The target is a DUF3263 domain-containing protein from Mobilicoccus: MRRPYRSPGLSDRDREVIEIERRWGPGPSATPMKLDEAQERLGLDARSYTLVVNSLIDDPSAHAADPETMASLRQIRDAHRERHRPN

The starting antibody Fv, numbered sequentially along each chain: VH: EVQLVESGGGVVQPGRSLRLSCAASGFTFSKYRMHWVRQAPGKGLEWVAVIYKNGSNKYYADSVKGRFTISRDNSKSTLYLQMNNLRAEDTAVYYCARNYRERRGGRTISIYAIGYWGQGTLVTVSS VL: QSVLTQPPSVSAAPGQKVTISCSGSSSNIENLDVSWYQQLPGTAPKLLIYDNNKRPSGIPDRFSGSKSGTSATLGITGLQTGDEADYYCGTPDSSTGGFVFGGGTKLTVL

Backbone model:
Amino acid sequence: MRRPYRSPGLSDRDREVIEIERRWGPGPSATPMKLDEAQERLGLDARSYTLVVNSLIDDPSAHAADPETMASLRQIRDAHRERHRPN
Amino acid sequence: EVQLVESGGGVVQPGRSLRLSCAASGFTFSKYRMHWVRQAPGKGLEWVAVIYKNGSNKYYADSVKGRFTISRDNSKSTLYLQMNNLRAEDTAVYYCARNYRERRGGRTISIYAIGYWGQGTLVTVSS
Amino acid sequence: QSVLTQPPSVSAAPGQKVTISCSGSSSNIENLDVSWYQQLPGTAPKLLIYDNNKRPSGIPDRFSGSKSGTSATLGITGLQTGDEADYYCGTPDSSTGGFVFGGGTKLTVL
């Protein structure tokens, strides 16, 4: 069993969201599985899950708990923003 | 107790269609991922399809994409597999299966392992 | 070719230990949880190990599971003739959204 250690300042829900992202990885084909797991395990709908993930990308406690997962999510977000940047 | 009872198997000619059913009891059907898994005679297990609990997400093995459709009716606690354009290589025992669940920290959570299996229904595709 | 690779057969004498390997990838064994299934002759499969190393109620502790990297292992100690069966590893697979089984391992108790 793999579990991140408990970081101060994260709720149990936050830690479970980070774990969902870790398990399924960053690929866009994984999004439906993540949303199904979020609904099944946490009772979060797609909008709520997305909002939690977005808040964790900028949360230092999330980065302390799982640096690799959070760095990947941040990199994807930053790459998307760069492609849509006006010249 | 969890029970899964498959039906609808039989002998059919290639190119024909067949619909399998799985009657579920002993658990709240709408809360579970459901699978079809098949096993050709003398061969190993081959995962066929999964349907998530709300019925919106479905995934299939490449060998059956475009020919098979998994579906569920939560009001009847029944899982289905519609099999079209059947081929000889579809000959197998077809198992209905349900994910495992565990109590963890006062909650009951779904586990991806396939925890309960029916006894299977035989489909034979033969000329 | 199975996504998850298992040896086709293993054998050992009663009372001995046997291990069965399962080799996969980062889209399954490495990052997702492994389960093991026992199929006795003429019966439906039964869940033996879930979440890499946990046993459902009723499974004796001589069955154990572990994983490292992209490889998982089922261990059976105190081997009994009733353990003669086919054994399958399985995982979800994040690249496809589905589930995958290994090709299976036939255990013979000599």

All structures and outcomes here are computed, with each verdict coming from a model's assessment of the predicted interface rather than from an assay.

The first variant is heavy-chain Arg33Tyr, in CDR-H1, where the arginine has no consistent contact with the target. In the prediction, it seems not to matter for binding, so the starting design remains the incumbent. The tyrosine only grazes target Asp36. Heavy-chain Thr108 and Ile109 pick up hydrogen bonds to target Glu40 and Arg41, respectively, without a clear payoff.

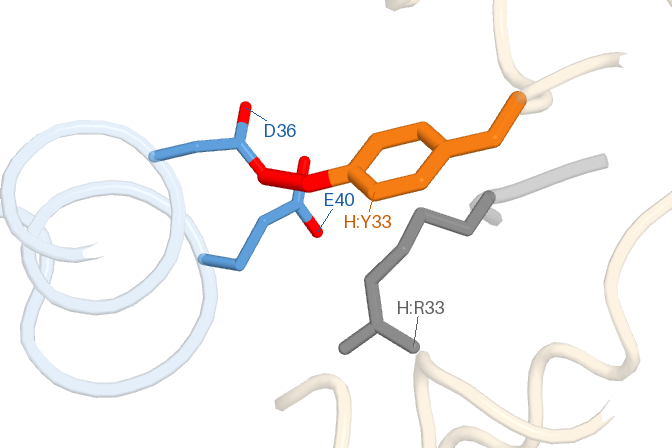
Heavy-chain Arg33Tyr near target Asp36 and Glu40, with the old side chain gray, the new one orange and target residues blue. Each close-up shows one of several predicted models, with close polar atoms joined by dashes; the text counts only contacts that most of the models share.

Heavy-chain Tyr112Met replaces a CDR-H3 tyrosine that rests against target Trp24 and Glu37 and hydrogen-bonds to the latter. The mutation compromises predicted affinity and is dropped. The model cannot place this variant reliably, but methionine lacks both the ring and the hydroxyl, and either loss could be responsible.

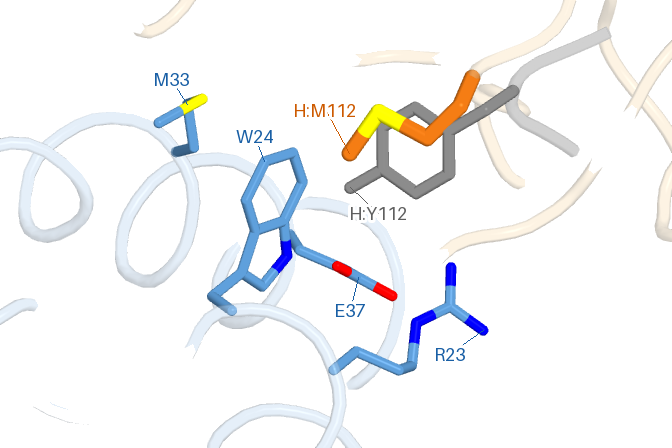
Heavy-chain Tyr112Met with target Arg23, Trp24, Met33 and Glu37.

Light-chain Asn31Arg/Leu32Arg changes CDR-L1, where Asn31 brushes target Arg22 and Arg23, and Leu32 lies against target Arg23 and Trp24. Basically, the pair leaves predicted binding about where it is, and neither mutation is kept. Arg31 forms a salt bridge with target Glu68, while Arg32 retains the leucine's packing partners and hydrogen-bonds to their backbone. The cost of putting positive charge beside target arginines may offset these gains.

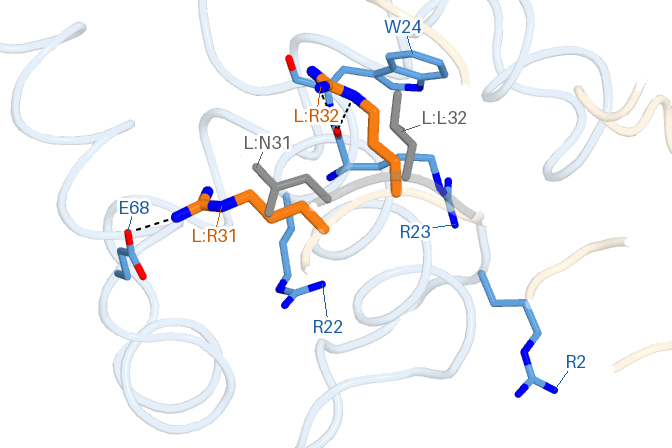
Light-chain Asn31Arg/Leu32Arg with target Arg2, Arg22, Arg23, Trp24 and Glu68.

Next, heavy-chain Arg33His comes with light-chain Asn31Thr/Ser94Phe. Arg33 has no regular partner, Asn31 skims target Arg22 and Arg23, and Ser94 in CDR-L3 sits against target Trp24. In this variant, the binder's modelled hold is weaker, so the incumbent stays. No dependable pose emerges. Phenylalanine may be too bulky beside the tryptophan, though the mutations cannot be judged separately.

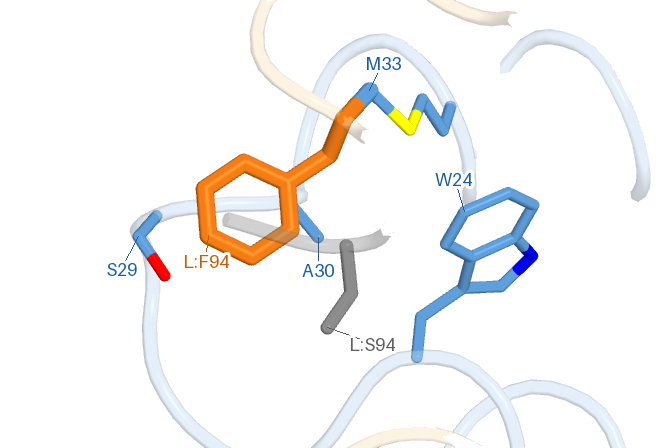
Light-chain Ser94Phe with target Trp24, Ser29, Ala30 and Met33.

Heavy-chain Lys53Arg alters a CDR-H2 lysine in marginal contact with target Gln39 and Glu40. It seems to hurt predicted binding and is discarded. Since the charge is conserved, the size or shape of arginine's guanidinium group may be at fault, but there is no trustworthy structure to check.

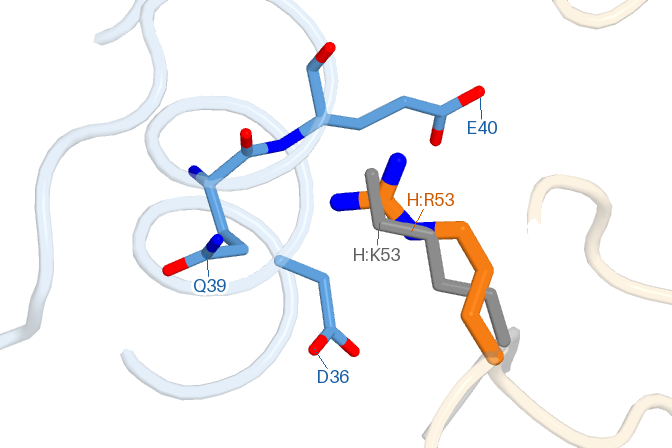
Heavy-chain Lys53Arg laid onto the earlier design's pose, with target Asp36, Gln39 and Glu40.

Heavy-chain Arg107Lys/Ser110Thr is combined with light-chain Asn31Arg. In CDR-H3, Arg107 makes a salt bridge with target Glu16 and Ser110 leans on target Glu40, while light-chain Asn31 just reaches target Arg22 and Arg23. The combination boosts predicted affinity and becomes the incumbent. Thr110 hydrogen-bonds to Glu40, including through backbone, Arg31 settles against Arg23, and heavy-chain Asn57 gains contact with target Pro32. Lys107 has no stable partner, so the Glu16 bridge appears dispensable here. The new bonding to Glu40 may help, but no mutation can take sole credit.

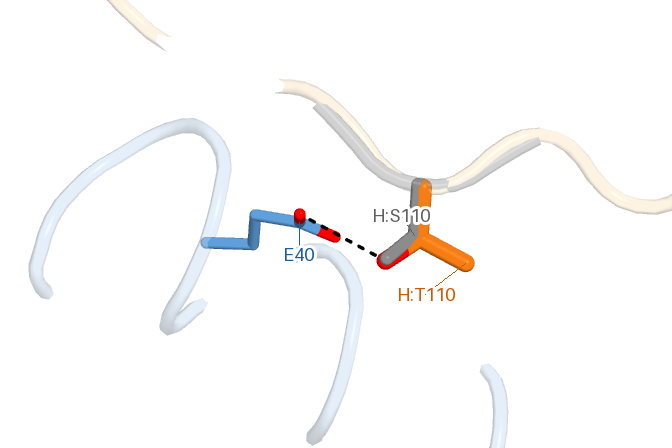
Heavy-chain Ser110Thr beside target Glu40, with the old binder laid onto the new pose.

Heavy-chain Tyr112Phe is paired with light-chain Arg31Asn/Pro92Arg. Tyr112 contacts target Trp24 and Glu37, Arg31 lies along target Arg23, and Pro92 in CDR-L3 also meets Trp24. Basically, this pushes computed binding sharply downward, and the set is dropped. The pose is uncertain, leaving several suspects: loss of the hydroxyl that bonds to Glu37, the reversion at position 31, and a long, charged residue replacing a compact proline.

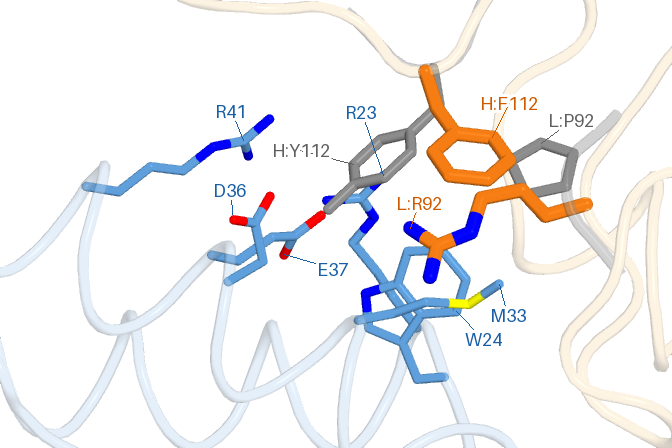
Heavy-chain Tyr112Phe and light-chain Pro92Arg on the earlier design's pose, with target residues including Arg23, Trp24 and Glu37.

Heavy-chain Tyr59Trp comes with light-chain Gly97Pro. The CDR-H2 tyrosine rests on target Pro32, and the CDR-L3 glycine grazes target Ser29 and Met33. In this variant, the predicted hold is much weaker, and neither mutation survives. With no reliable complex to inspect, I can only suggest that proline distorts the loop or that the larger ring fits poorly.

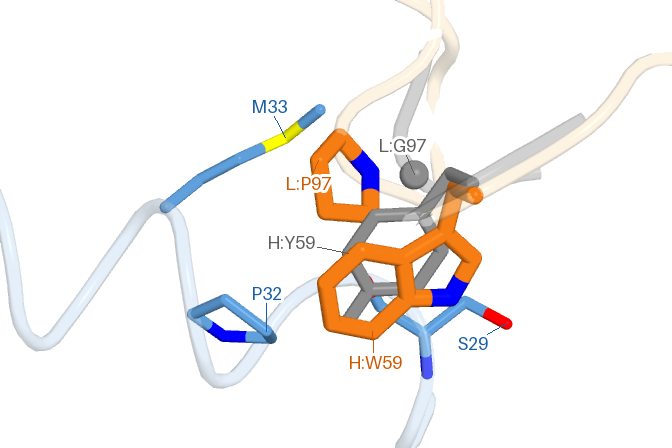
Heavy-chain Tyr59Trp and light-chain Gly97Pro on the earlier design's pose, with target Ser29, Pro32 and Met33.

Light-chain Arg31Glu/Thr96Ser changes the arginine lying against target Arg23 and a CDR-L3 threonine that skims target Ser29. The pair seems to hurt modelled binding badly and is rejected. Glutamate near target arginines sounds attractive, but target Glu68 is also nearby and might repel it. That is speculation, as the model settles on no clear pose and Thr96Ser could contribute.

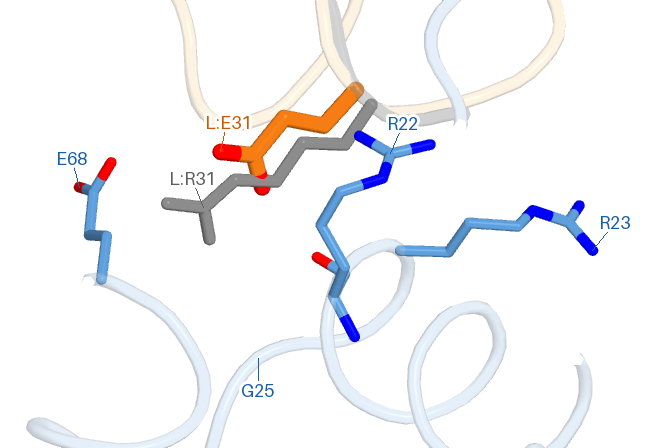
Light-chain Arg31Glu on the earlier design's pose, with target Arg22, Arg23, Gly25 and Glu68.

Heavy-chain Ile109Gln joins light-chain Arg31Lys/Leu32Phe. Ile109 in CDR-H3 lightly touches target Glu40 and Arg41, Arg31 contacts target Arg23, and Leu32 contacts target Arg23 and Trp24. These mutations compromise predicted affinity and are left behind. The structure is too uncertain to explain why, although keeping a positive charge at light-chain 31 is evidently not enough to protect this combination.

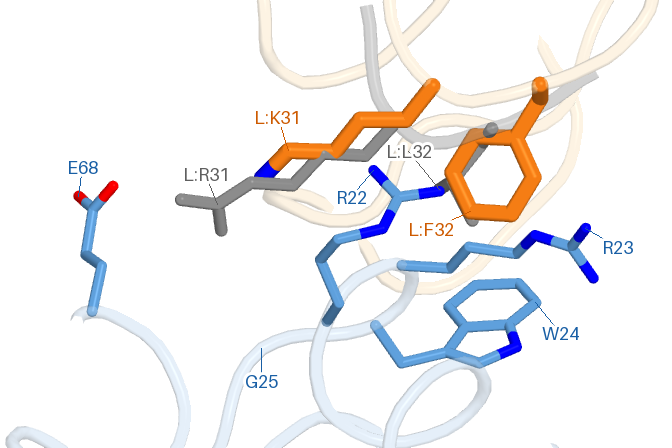
Light-chain Arg31Lys/Leu32Phe with target Arg22, Arg23, Trp24, Gly25 and Glu68.

Light-chain Leu32Arg now appears alone, replacing the leucine against target Arg23 and Trp24. Basically, it sends predicted binding a long way down, so leucine stays. No convincing pose is available. Charge repulsion is an incomplete explanation, because arginines at light-chain 31 and 32 are tolerated together on the starting heavy chain. The difference here is heavy-chain Arg107Lys/Ser110Thr, which suggests that what this position accepts depends on CDR-H3.

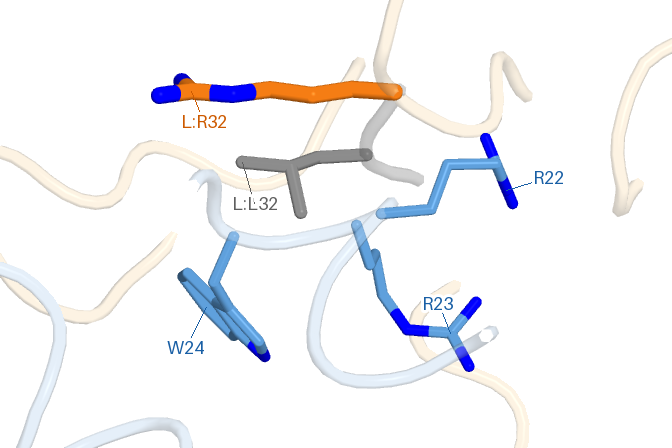
Light-chain Leu32Arg with target Arg22, Arg23 and Trp24.

Light-chain Leu32Phe/Gly98Ser changes the same leucine and a CDR-L3 glycine that brushes target Met33. In this variant, the computed hold is essentially unchanged, and the incumbent stands. Phe32 preserves the packing against target Arg23 and Trp24, suggesting that another hydrophobic residue can do the job, while Ser98 finds no lasting contact. Elsewhere, gains such as a hydrogen bond from heavy-chain Tyr112 to target Arg23 may be balanced by heavy-chain Tyr52 losing its packing against target Pro32.

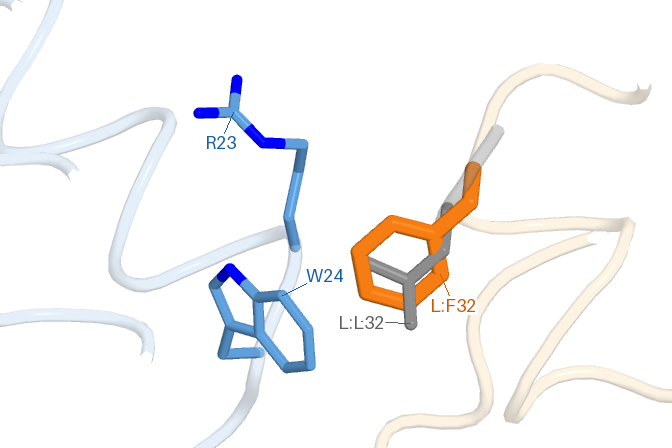
Light-chain Leu32Phe with target Arg23 and Trp24.

Heavy-chain Ile109Val/Tyr112Ser shortens the isoleucine at the edge of target Glu40 and Arg41, along with the tyrosine engaging target Trp24 and Glu37. By the prediction, it seems to hurt binding, and it is not kept. The model offers no firm placement. Losing the tyrosine is the likelier cause, given the Tyr112Met result, although valine is not tested alone.

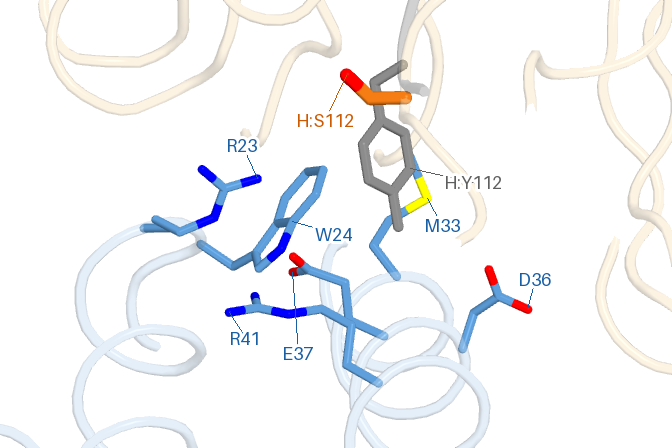
Heavy-chain Tyr112Ser with target Arg23, Trp24, Met33, Asp36, Glu37 and Arg41.

Light-chain Ser94Trp/Thr96Tyr puts aromatics into CDR-L3. In the incumbent, Ser94 nestles against target Trp24 and hydrogen-bonds to its backbone, and Thr96 grazes target Ser29. The mutations severely compromise predicted affinity and are discarded. The new contacts cannot be trusted, but crowding and loss of the serine hydroxyl would also fit the earlier variant containing Ser94Phe.

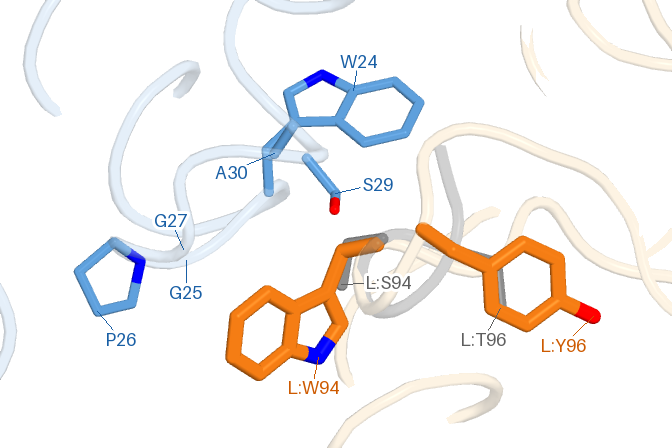
Light-chain Ser94Trp/Thr96Tyr on the earlier design's pose, with target Trp24 through Gly27, Ser29 and Ala30.

Light-chain Arg31Leu/Thr96Tyr replaces the arginine beside target Arg23 and the threonine just touching target Ser29. Basically, expected binding falls steeply, and the incumbent carries on. No clear binding geometry emerges. Both variants containing Tyr96 fare badly, but so far every replacement of Arg31 also accompanies a loss, so either mutation could be responsible.

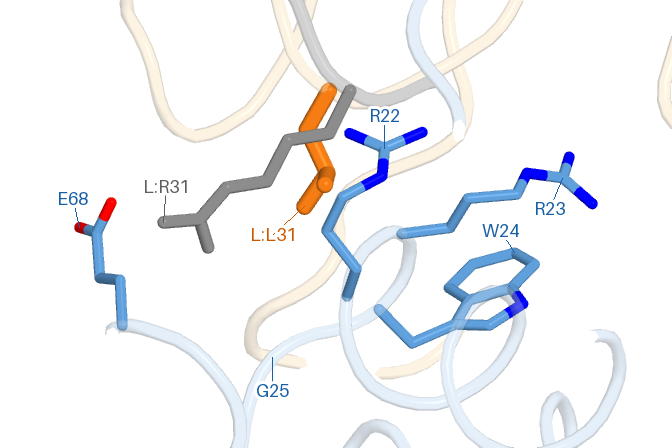
Light-chain Arg31Leu on the earlier design's pose, with target Arg22 through Gly25 and Glu68.

Heavy-chain Lys53Asn/Ile109Arg comes with light-chain Pro92Ile. In the incumbent, Lys53 forms a salt bridge with target Asp36, Ile109 skims target Glu40 and Arg41, and Pro92 lies against target Trp24. In this variant, the modelled hold is weaker, so nothing carries forward. Removing a lysine that faces an acidic helix is a plausible cost, but an unresolved pose and simultaneous changes leave the cause open.

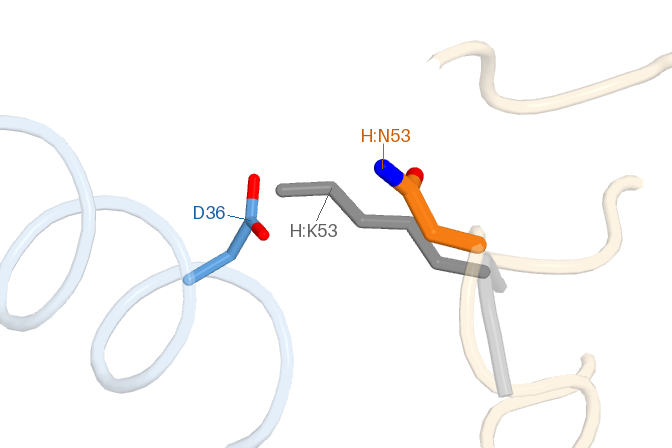
Heavy-chain Lys53Asn on the earlier design's pose, with target Asp36.

Heavy-chain Arg33Tyr/Tyr52Leu changes an arginine that now forms a salt bridge with target Asp36 and a CDR-H2 tyrosine covering target Pro32, Met33 and Asp36. The pair seems to help predicted binding greatly and becomes the incumbent. Tyr33 lies against Asp36 and hydrogen-bonds to it, while Leu52 keeps the nonpolar contacts with Pro32 and Met33. Heavy-chain Tyr59 moves from Pro32 to Met33 and bonds to the backbone of target Ser29. Arg33Tyr alone makes little difference in the starting design, so perhaps the smaller leucine gives the new tyrosine room. However, the background has changed too, and Tyr52Leu is not isolated.

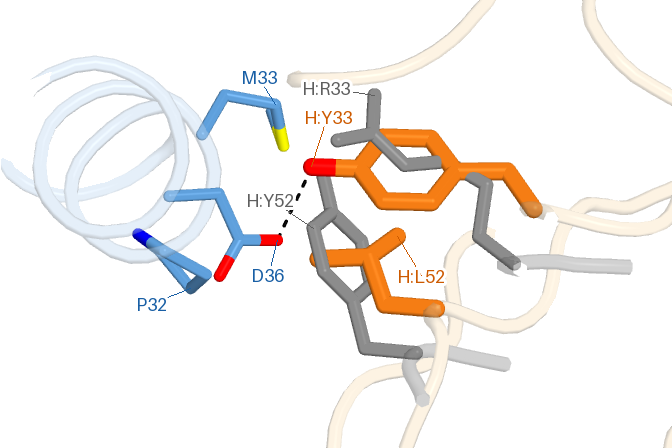
Heavy-chain Arg33Tyr/Tyr52Leu with target Pro32, Met33 and Asp36.

Light-chain Pro92Gln replaces the CDR-L3 proline resting against target Trp24. The mutation boosts predicted affinity and is kept. Glutamine maintains that packing and adds a hydrogen bond to the tryptophan's backbone, which proline's side chain cannot offer. This plausibly helps, though the pose also shifts. Heavy-chain Tyr33 gains contact with target Met33, heavy-chain Thr110 trades its bonds to target Glu40 for contact with Trp24, and heavy-chain Arg104 ends up near the like-charged target Arg23.

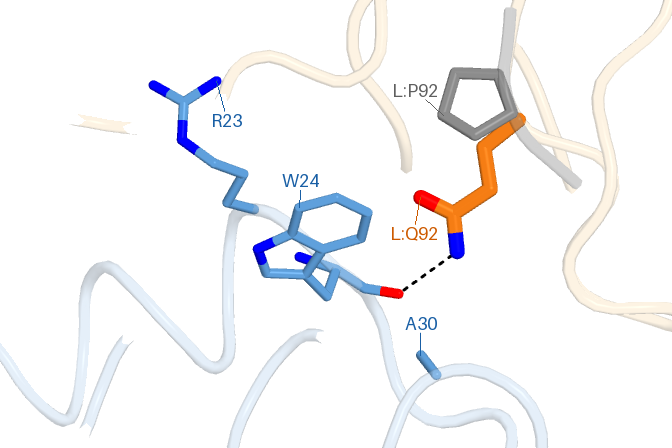
Light-chain Pro92Gln with target Arg23, Trp24 and Ala30, the old binder laid onto the new pose.

The best design overall carries heavy-chain Arg33Tyr/Tyr52Leu/Arg107Lys/Ser110Thr and light-chain Asn31Arg/Pro92Gln. Its interface is modelled with confidence, and it is predicted to bind far better than the start.

Its sequence is: VH: EVQLVESGGGVVQPGRSLRLSCAASGFTFSKYYMHWVRQAPGKGLEWVAVILKNGSNKYYADSVKGRFTISRDNSKSTLYLQMNNLRAEDTAVYYCARNYRERRGGKTITIYAIGYWGQGTLVTVSS VL: QSVLTQPPSVSAAPGQKVTISCSGSSSNIERLDVSWYQQLPGTAPKLLIYDNNKRPSGIPDRFSGSKSGTSATLGITGLQTGDEADYYCGTQDSSTGGFVFGGGTKLTVL

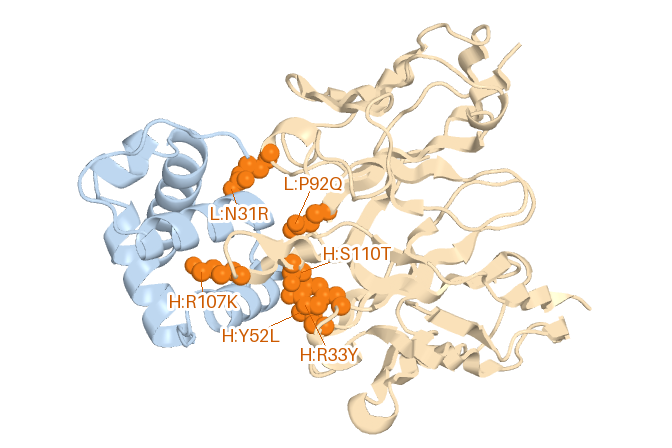
The whole final complex, with the target pale blue, the binder pale orange and side chains that differ from the start as orange spheres.

For this target, the predictions favor surrounding Trp24 with side chains that can both pack and hydrogen-bond: tyrosine at heavy-chain 112, threonine at heavy-chain 110 (which ends up bonded to target Glu37) and glutamine at light-chain 92. Over target Pro32, Met33 and Asp36, they favor heavy-chain Tyr33 together with an aliphatic Leu52, with Tyr59 retained alongside.

Charges in the best model are mostly matched locally. Heavy-chain Lys53 and Arg101 pair with target Glu40, while light-chain Asp33 and Asp51 meet the basic patch at target Arg22 and Arg23, though of these binder residues only Lys53 is tested. Light-chain 31 does best as arginine, bonding to the backbone of target Arg22 and touching target Pro26 and Glu68, but it is never changed alone. A hydrophobic residue is the safer choice at light-chain 32.

The clearest things to avoid, each predicted to weaken binding on its own, are heavy-chain Tyr112Met, heavy-chain Lys53Arg and, with the altered CDR-H3, light-chain Leu32Arg. Combined mutations also argue, less directly, against bulky aromatics at light-chain 94 and 96, arginine or isoleucine at light-chain 92, and pairing light-chain Pro97 with heavy-chain Trp59.